Learning a phage protein's preferences from nineteen swaps in a small binder

The target is a phage protein from Cyanophyceae, possibly a single domain of a longer chain, and the binder is a designed protein of 93 residues.

Target sequence: MKIQILTIEATLEKGTFKVVVLVGEKQHKFTMKVESVTVANREVQVTNGDDNFSEVFRFNQIGASDICKLVAKIYNNQVVELPADLGEFYLEKTKSALL

Starting binder sequence: GLSEKLKKKIRKKARKELKELAKEYGVDDNMKELLFVVEQQLEDPDGELTWNPNYIYIRKKKKNGKEIVKVPGMKVITIVMEVIEKEEAKAAQ

The two are predicted to dock like this:
Amino acid sequence: MKIQILTIEATLEKGTFKVVVLVGEKQHKFTMKVESVTVANREVQVTNGDDNFSEVFRFNQIGASDICKLVAKIYNNQVVELPADLGEFYLEKTKSALL
Amino acid sequence: GLSEKLKKKIRKKARKELKELAKEYGVDDNMKELLFVVEQQLEDPDGELTWNPNYIYIRKKKKNGKEIVKVPGMKVITIVMEVIEKEEAKAAQ
């Protein structure tokens, strides 16, 4: 299955974005957040998704990382061209869901 | 960025510490998902684009992937960043 990010839209809450991703022919909407946190005496940016994002991508860490990187780029005022193709989604589970 | 020699040290130390975490969760037979975090941080050592899931989901290999374990993402990231910070500090001396 192919993964394509369709939109990344800022919300009224700073660092929070509405993200629409096409996985195969199915659209998924996620709320994703970029935060600055202190880890090991460093300030790092952490990008997370909502529970739906975590469920859809729980066994596709590469796909999840690619989406988070694009969201973070927009948060940092970098240019991201959308829609963007992210390659293949590796299916995690039941064969009945694939048929 | 980090030198390739320093990255090699970080990988080695992070693997050891992540192996201990994996043993606590019963997933030390499948280190792939934890080691992915190490590689992500080494590509962006300042962590500006780091993905941090609430949990990292790991399939136990001994159970043919039928048992899934959730490891808190912040525990994994913290270990990796602590190793990076320590090794960078040593290299700066």

Every structure and every statement about binding here was computed, not measured in the laboratory.

Step 1 made the swap Y57H in the starting design, which served as the first template. Tyr57 lies in the binder's first strand, where its ring rested against Arg58 and Phe59 of the target. Predicted affinity for the Y57H variant stayed the same, so the template did not change. His57 touched the same two target residues. Histidine is smaller than tyrosine but also has a flat aromatic ring, which probably explains why the exchange cost so little.

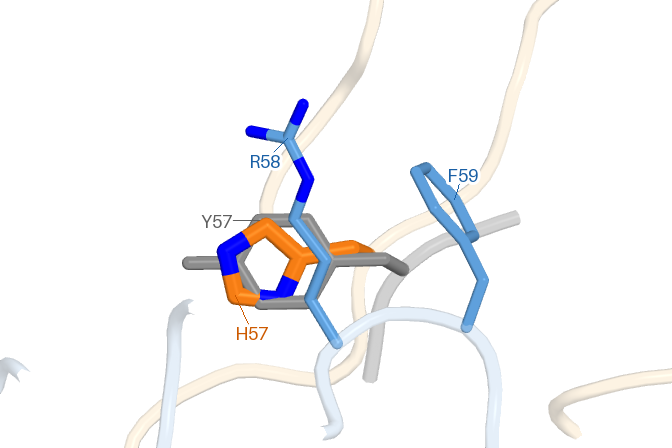
Y57H in close-up, with the old side chain gray, the new one orange, and the target's Arg58 and Phe59 blue. Throughout, dashed lines are the polar contacts of just the one model drawn; the discussion ignores those that don't recur across predictions.

Step 2 made the swap E85K. Glu85 is in the binder's third helix, and it made only marginal contact with Ala40 and Arg42 of the target. With E85K, the binder was predicted to bind the target just as strongly, and the template was kept. The lysine side chain formed a hydrogen bond to the backbone of the target's Ala40 and lay against that residue. The new bond brought no predicted gain, perhaps because a lysine near the target's Arg42 places two positive charges close together.

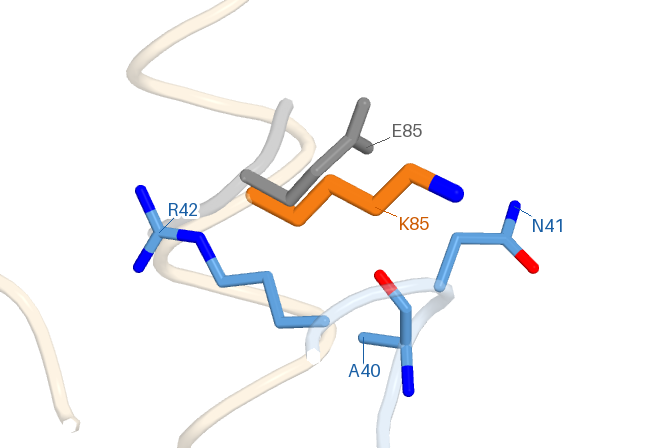
E85K in close-up, with Ala40, Asn41 and Arg42 of the target.

Step 3 tried E85S at the same position, again replacing a glutamate that only grazed Ala40 and Arg42. The E85S variant's computed affinity for the target was maintained, and the template stayed as it was. Ser85 had the same slight contacts as the glutamate, while the binder's Met81, one turn earlier in the helix, now touched Arg42. Negative, positive and small polar side chains all ranked alike here, which suggests that little of the binding depends on residue 85.

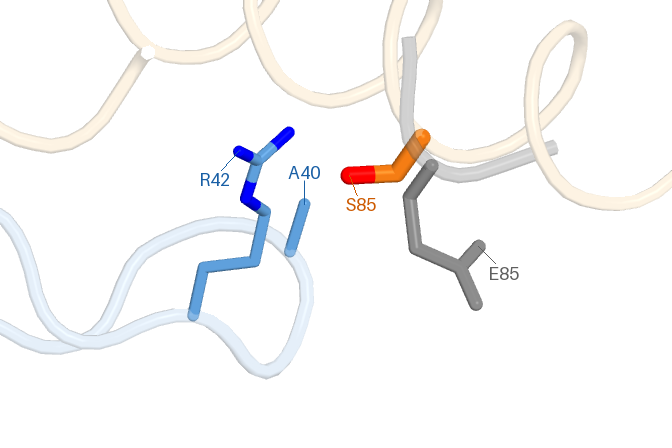
E85S in close-up, with Ala40 and Arg42 of the target.

Step 4 made the swap E33P. Glu33 is near the start of the binder's second helix, and it held the target's Gln61 in two ways, through its backbone and through its side chain. Provided E33P was present, the binder's hold on the target was predicted to tighten, and the variant became the new template. Pro33 kept the backbone hydrogen bond to Gln61 and lost the one from the side chain. Proline is often well accommodated in the first turn of a helix, so a steadier helix start may have outweighed the lost bond.

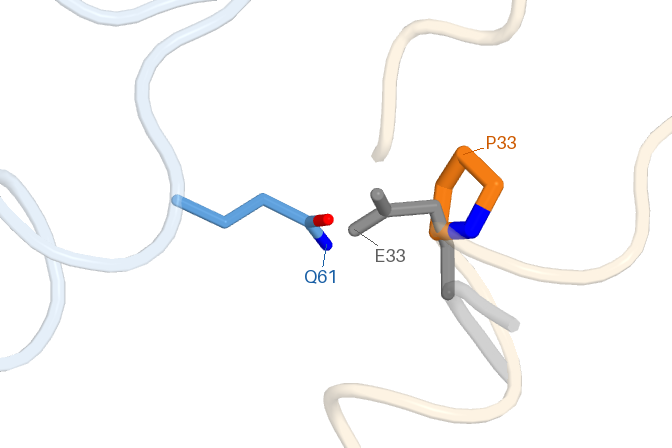
E33P in close-up, with Gln61 of the target.

Step 5 made the swap I68V in this new template. Ile68, in the binder's second strand, rested on the target's Phe59. The I68V variant was scored, and the predicted verdict was inconsequential; the template remained the E33P design. Val68 still covered Phe59. Valine is only one carbon smaller than isoleucine and just as greasy, so the contact was probably little altered.

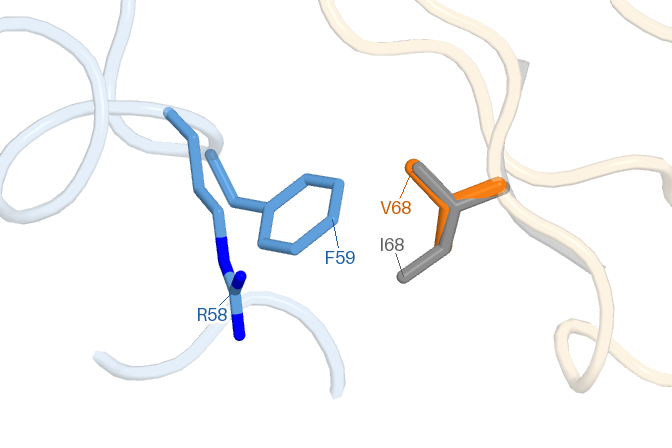
I68V in close-up, with Arg58 and Phe59 of the target.

Step 6 combined three swaps, F36H, E48Q and W51H. Phe36, in the second helix, was set against Gln61, Ile62 and Ser65 of the target. Glu48, in the loop that follows, was only near Gln45 and Asn76, and Trp51, in the same loop, covered Gln61, Ala64, Ser65 and Cys68. Introducing the three together gave a predicted decline in binding, and the template was retained. His36 touched Gln61, Ile62 and Leu99 but no longer Ser65, Gln48 had slight contact with Glu43 and Gln45, and His51 kept only Ser65 and Cys68. The binder's Asn52 also lost a backbone hydrogen bond to the target's Asn48, although Asn54 and Met74 gained contacts. Exchanging two large aromatic side chains for smaller, more polar ones is a likely cause, but the trio does not show which swap mattered most.

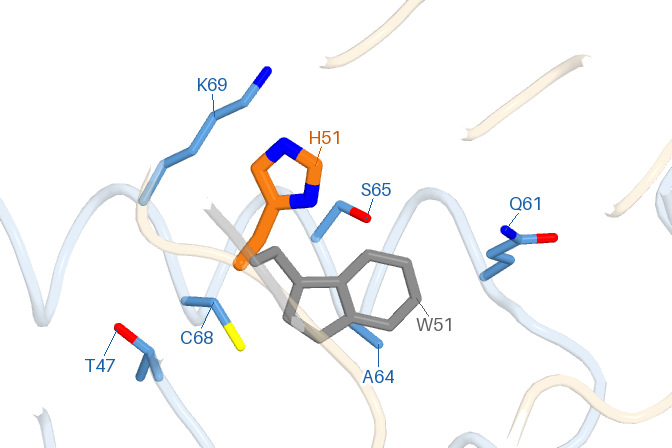
W51H, one of the three swaps of this step, in close-up with Thr47, Gln61, Ala64, Ser65, Cys68 and Lys69 of the target.

Step 7 combined P33A, T78V and E88D. Pro33 held Gln61 through its backbone, Thr78 in the third helix touched the target's Val39, and Glu88, further along that helix, formed a salt bridge with Arg42. Predicted affinity for the triple variant stayed the same, and the template stood. Ala33 kept the backbone hydrogen bond, Asp88 kept the salt bridge, and Val78 made only faint contact with Val39. The main polar links survived, which may be why the set was neutral, though opposing effects could also have cancelled out.

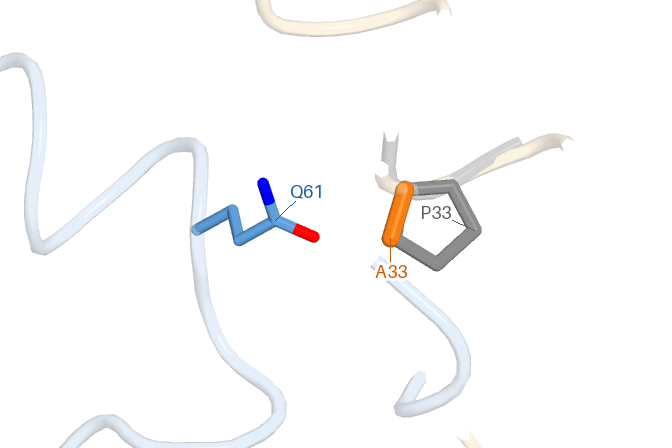
P33A, one of the three swaps of this step, in close-up with Gln61 of the target.

Step 8 made the swap W51V alone. Trp51 covered Gln61, Ala64, Ser65 and Cys68 on the target's helical face. With W51V, the binder was predicted to bind the target just as strongly, so the template was unchanged. Val51 reached only Ser65 and Cys68. The loss of half the contacts would suggest a penalty, and the contacts do not explain why none was predicted.

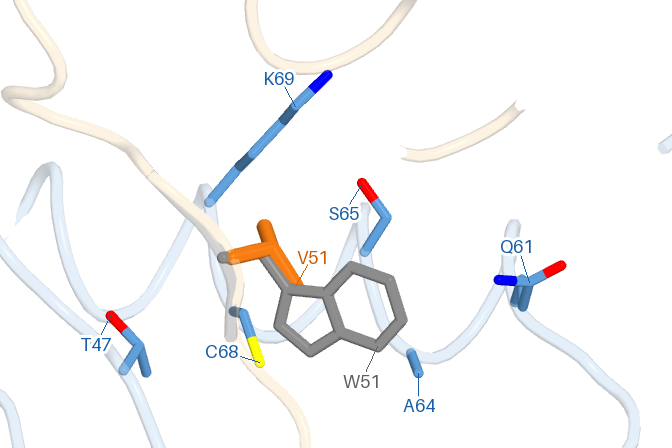
W51V in close-up, with Thr47, Gln61, Ala64, Ser65, Cys68 and Lys69 of the target.

Step 9 made the swap E43L. Glu43, near the end of the second helix, formed a salt bridge with the target's Lys69. The E43L variant's computed affinity for the target was maintained, and the template was kept. Leu43 had no lasting contact with the target, but the binder's Gln40 now made a hydrogen bond to Lys69. That replacement bond may have offset the missing charge pair.

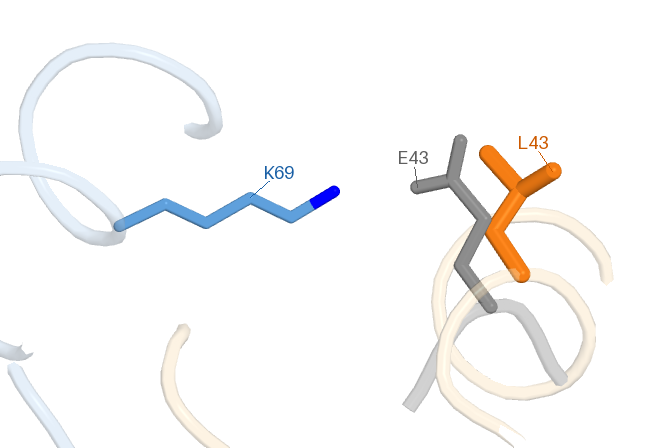
E43L in close-up, with Lys69 of the target.

Step 10 made the swap I77V in the third helix, where Ile77 only skimmed the target's Val39. Provided I77V was present, the binder's hold on the target was predicted to stay as it was, and so did the template. Val77 lost even that slight contact, while Gln40, Asn54 and Tyr57 of the binder each picked up a new one elsewhere. A small trim at the edge of the interface probably had little to disturb.

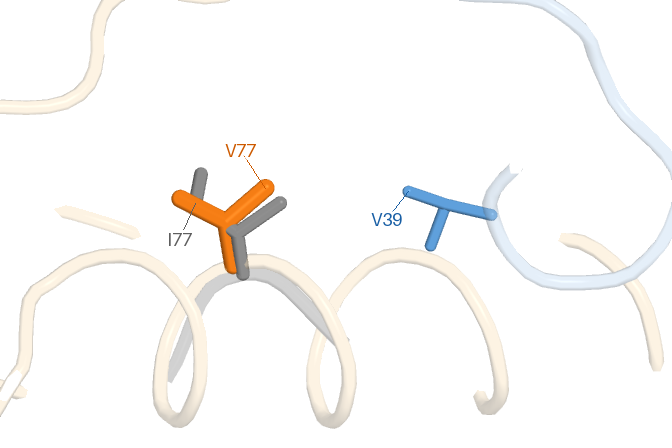
I77V in close-up, with Val39 of the target.

Step 11 made the swap Y57F. Tyr57 still lay against the target's Arg58 and Phe59. The Y57F variant was scored, and the predicted verdict was inconsequential, leaving the template in place. Phe57 touched the same pair. It differs from tyrosine only by lacking the hydroxyl group, so that group seems to have added little.

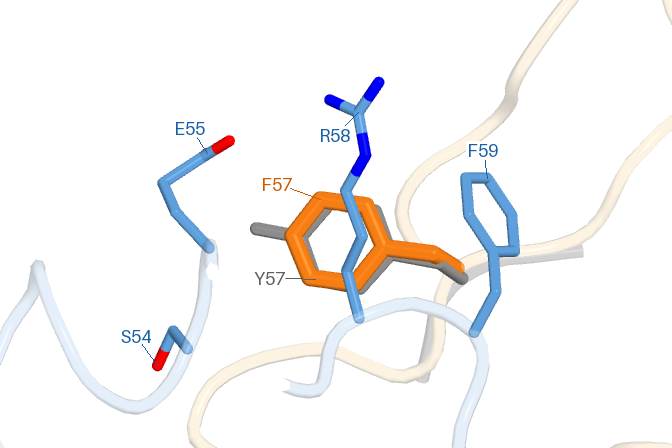
Y57F in close-up, with Ser54, Glu55, Arg58 and Phe59 of the target.

Step 12 made the swap K32L, at the start of the second helix, where Lys32 had only a weak contact with Gln61. Introducing K32L gave no predicted shift in binding, and the template was retained. Leu32 came near the target's Leu98 without settling on it, and Asn52 lost its backbone hydrogen bond to Asn48. Neither side chain was well engaged, which fits a neutral result.

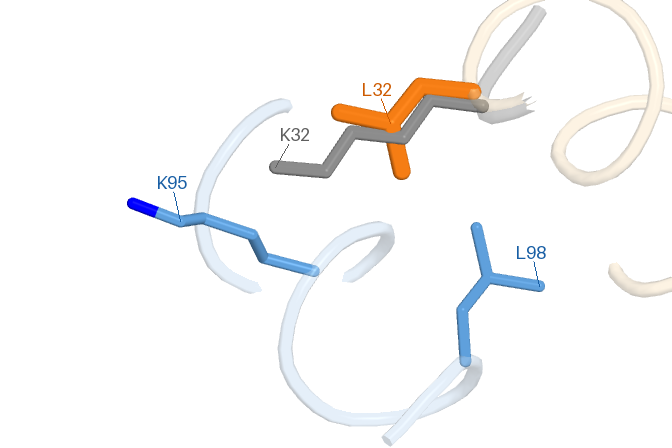
K32L in close-up, with Lys95 and Leu98 of the target.

Step 13 made the swap E82L. Glu82, in the third helix, lay against the target's Ala40. Predicted affinity for the E82L variant went down by a large margin, and the template was not replaced. The modelling gave no reliable placement for this variant, so its contacts cannot be compared. One possible reason is that a charged side chain was exchanged for a greasy one where the only partner was a small alanine.

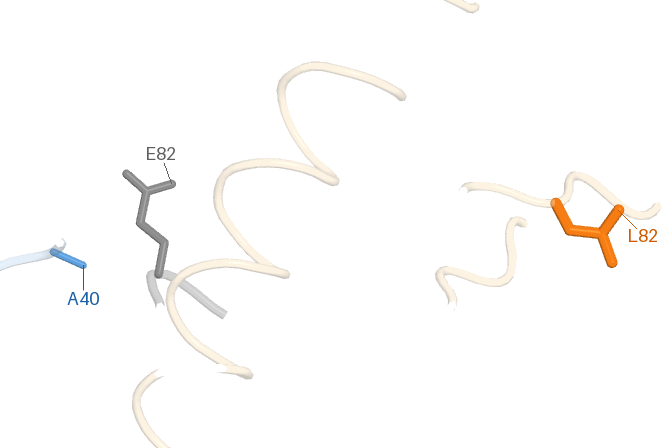
E82L in close-up, with the variant laid onto the earlier design's pose and Ala40 of the target shown.

Step 14 combined K32P, L49F and E82D. Lys32 was near Gln61, Leu49 in the loop after the second helix rested on Ala72 and Lys73, and Glu82 touched Ala40. With all three swaps, the binder was predicted to bind the target more strongly, and this variant became the new template. Phe49 kept Ala72 and Lys73 and added Lys69, Pro32 was close to Thr94, and Asp82 made lighter contact with Ala40. The binder's Thr50 also now touched Val46. The larger aromatic ring at 49 may have helped, but the three swaps were not separated.

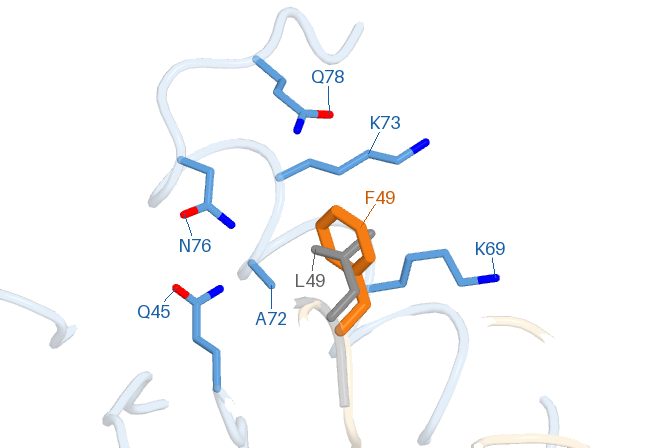
L49F, one of the three swaps of this step, in close-up with Gln45, Lys69, Ala72, Lys73, Asn76 and Gln78 of the target.

Step 15 made the swap Y57H in the template from step 14. Tyr57 again lay on the target's Arg58 and Phe59. The Y57H variant's computed affinity for the target increased, and it became the template. His57 touched the same two residues. The same swap had been neutral in the starting design, so its value seems to depend on the rest of the binder, and the contacts do not show how.

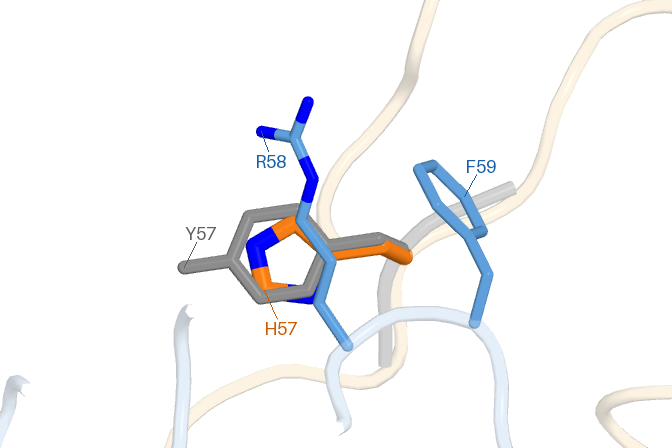
Y57H in close-up in the later template, with Arg58 and Phe59 of the target.

Step 16 made the swap W51V in this template, where Trp51 still covered Gln61, Ala64, Ser65 and Cys68. Provided W51V was present, the binder's hold on the target was predicted to loosen greatly, and the template stayed. Val51 kept only Ser65 and Cys68, just as in step 8, where the swap was neutral. The smaller side chain covers less surface, but that was equally true before, so the contacts alone do not explain the difference.

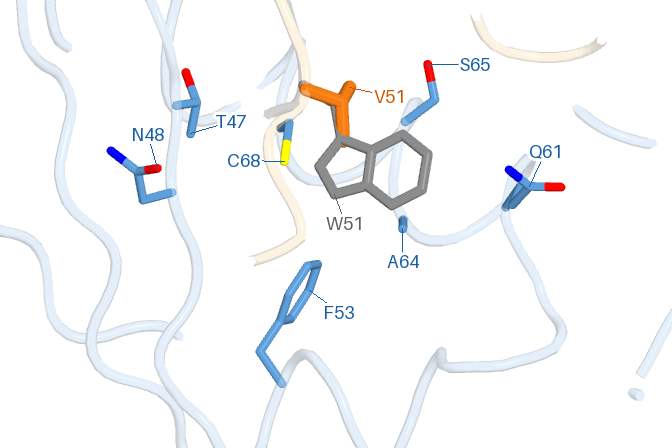
W51V in close-up in the later template, with Thr47, Asn48, Phe53, Gln61, Ala64, Ser65 and Cys68 of the target.

Step 17 made the swap F36L. Phe36 was set against Gln61, Ile62 and Ser65. The F36L variant was scored, and the predicted verdict was strongly detrimental, so the template was kept. Leu36 held Gln61 and Ile62 but lost Ser65, and a backbone hydrogen bond between the binder's Gly47 and the target's Gln45 also disappeared. Leucine is greasy but smaller and not aromatic, so it probably filled this site less well.

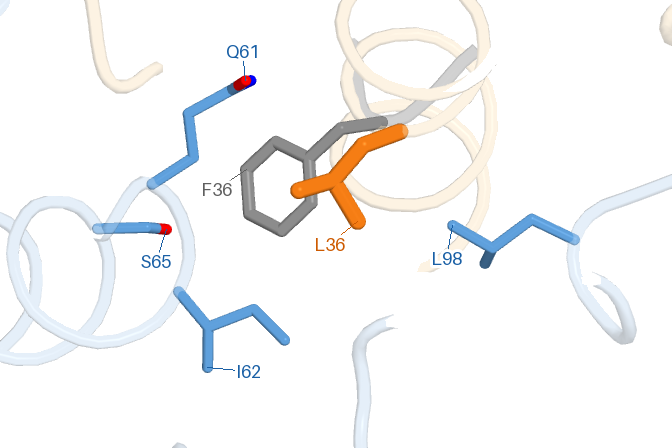
F36L in close-up, with Gln61, Ile62, Ser65 and Leu98 of the target.

Step 18 made the swap P53L, in the loop before the first strand. The binder's Pro53 had only slight contact with the target's Asn48. Introducing P53L gave a large predicted decline in binding, and the template was unchanged. Leu53 gained a contact with the target's Phe53, but Gly47 lost its bond to Gln45, Phe49 lost Lys73 and Thr50 lost Val46. Proline is rigid, so its removal may have let the loop shift.

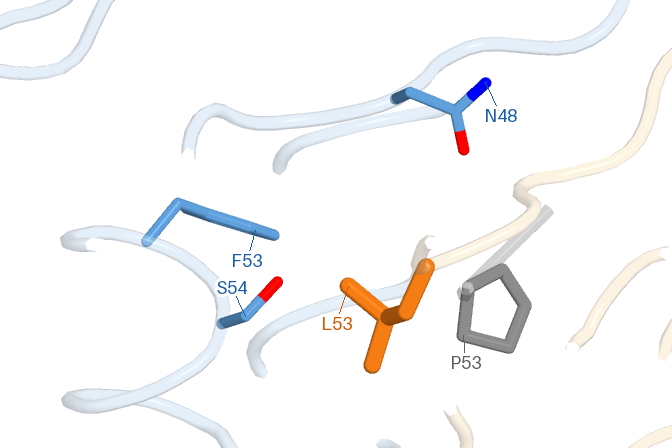
P53L in close-up, with Asn48, Phe53 and Ser54 of the target.

Step 19 made the swap R59L. Arg59, in the binder's first strand, covered the target's Phe59 and formed a salt bridge with Glu92. Predicted affinity for the R59L variant went down by a large margin, and the template stood. Leu59 still touched Phe59 but could not pair with Glu92. The lost charge pair is the likeliest reason.

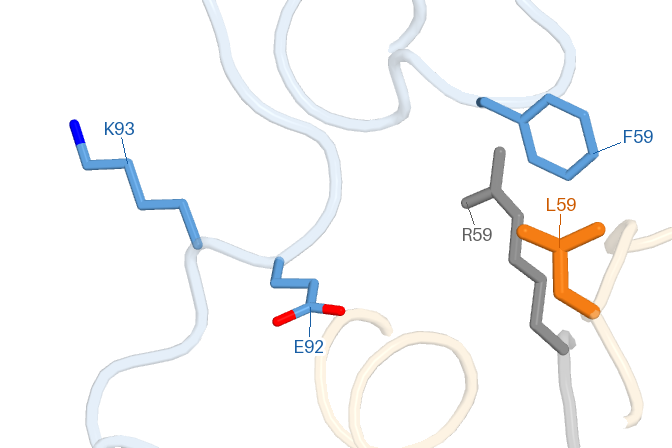
R59L in close-up, with Phe59, Glu92 and Lys93 of the target.

The best design was therefore the one from step 15. It carries K32P, E33P, L49F, Y57H and E82D, and it was predicted to bind far better than the starting design.

Final binder sequence: GLSEKLKKKIRKKARKELKELAKEYGVDDNMPPLLFVVEQQLEDPDGEFTWNPNYIHIRKKKKNGKEIVKVPGMKVITIVMDVIEKEEAKAAQ

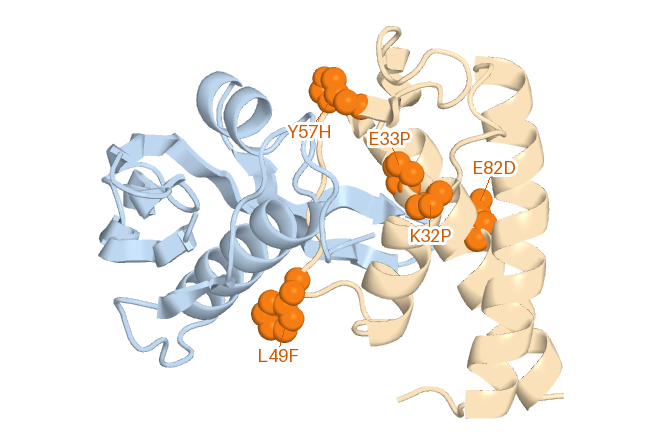
The whole final complex, with the target pale blue, the binder pale orange, and the side chains that differ from the start shown as orange spheres.

Taken together, the predictions favor a binder that places large aromatic side chains on the target's helical face. Position 36 should stay phenylalanine, since leucine was far worse and histidine appeared in a losing trio. Tryptophan is the safer choice at 51, although valine was harmful only in the later template. Phenylalanine at 49, beside Lys69, Ala72 and Lys73, is promising but was never tested alone.

Around the target's Phe59, position 59 of the binder calls for arginine, which can also pair with Glu92. Position 57 accepts tyrosine, phenylalanine or histidine, with histidine favored in the later template. Isoleucine or valine serves at 68. In the connecting loop, Pro53 is worth keeping even though it touches little itself.

At the start of the second helix, proline at 33 was favored over glutamate, and the backbone bond to Gln61 was kept throughout. At 82, leucine should be avoided; glutamate and aspartate both appeared in good designs, though aspartate came with other swaps. Positions 77 and 85 tolerated the changes tried, as did 43, where the salt bridge to Lys69 proved dispensable in the earlier template. Because two swaps changed their effect as the design changed, a neutral result in one template is best checked again in the next.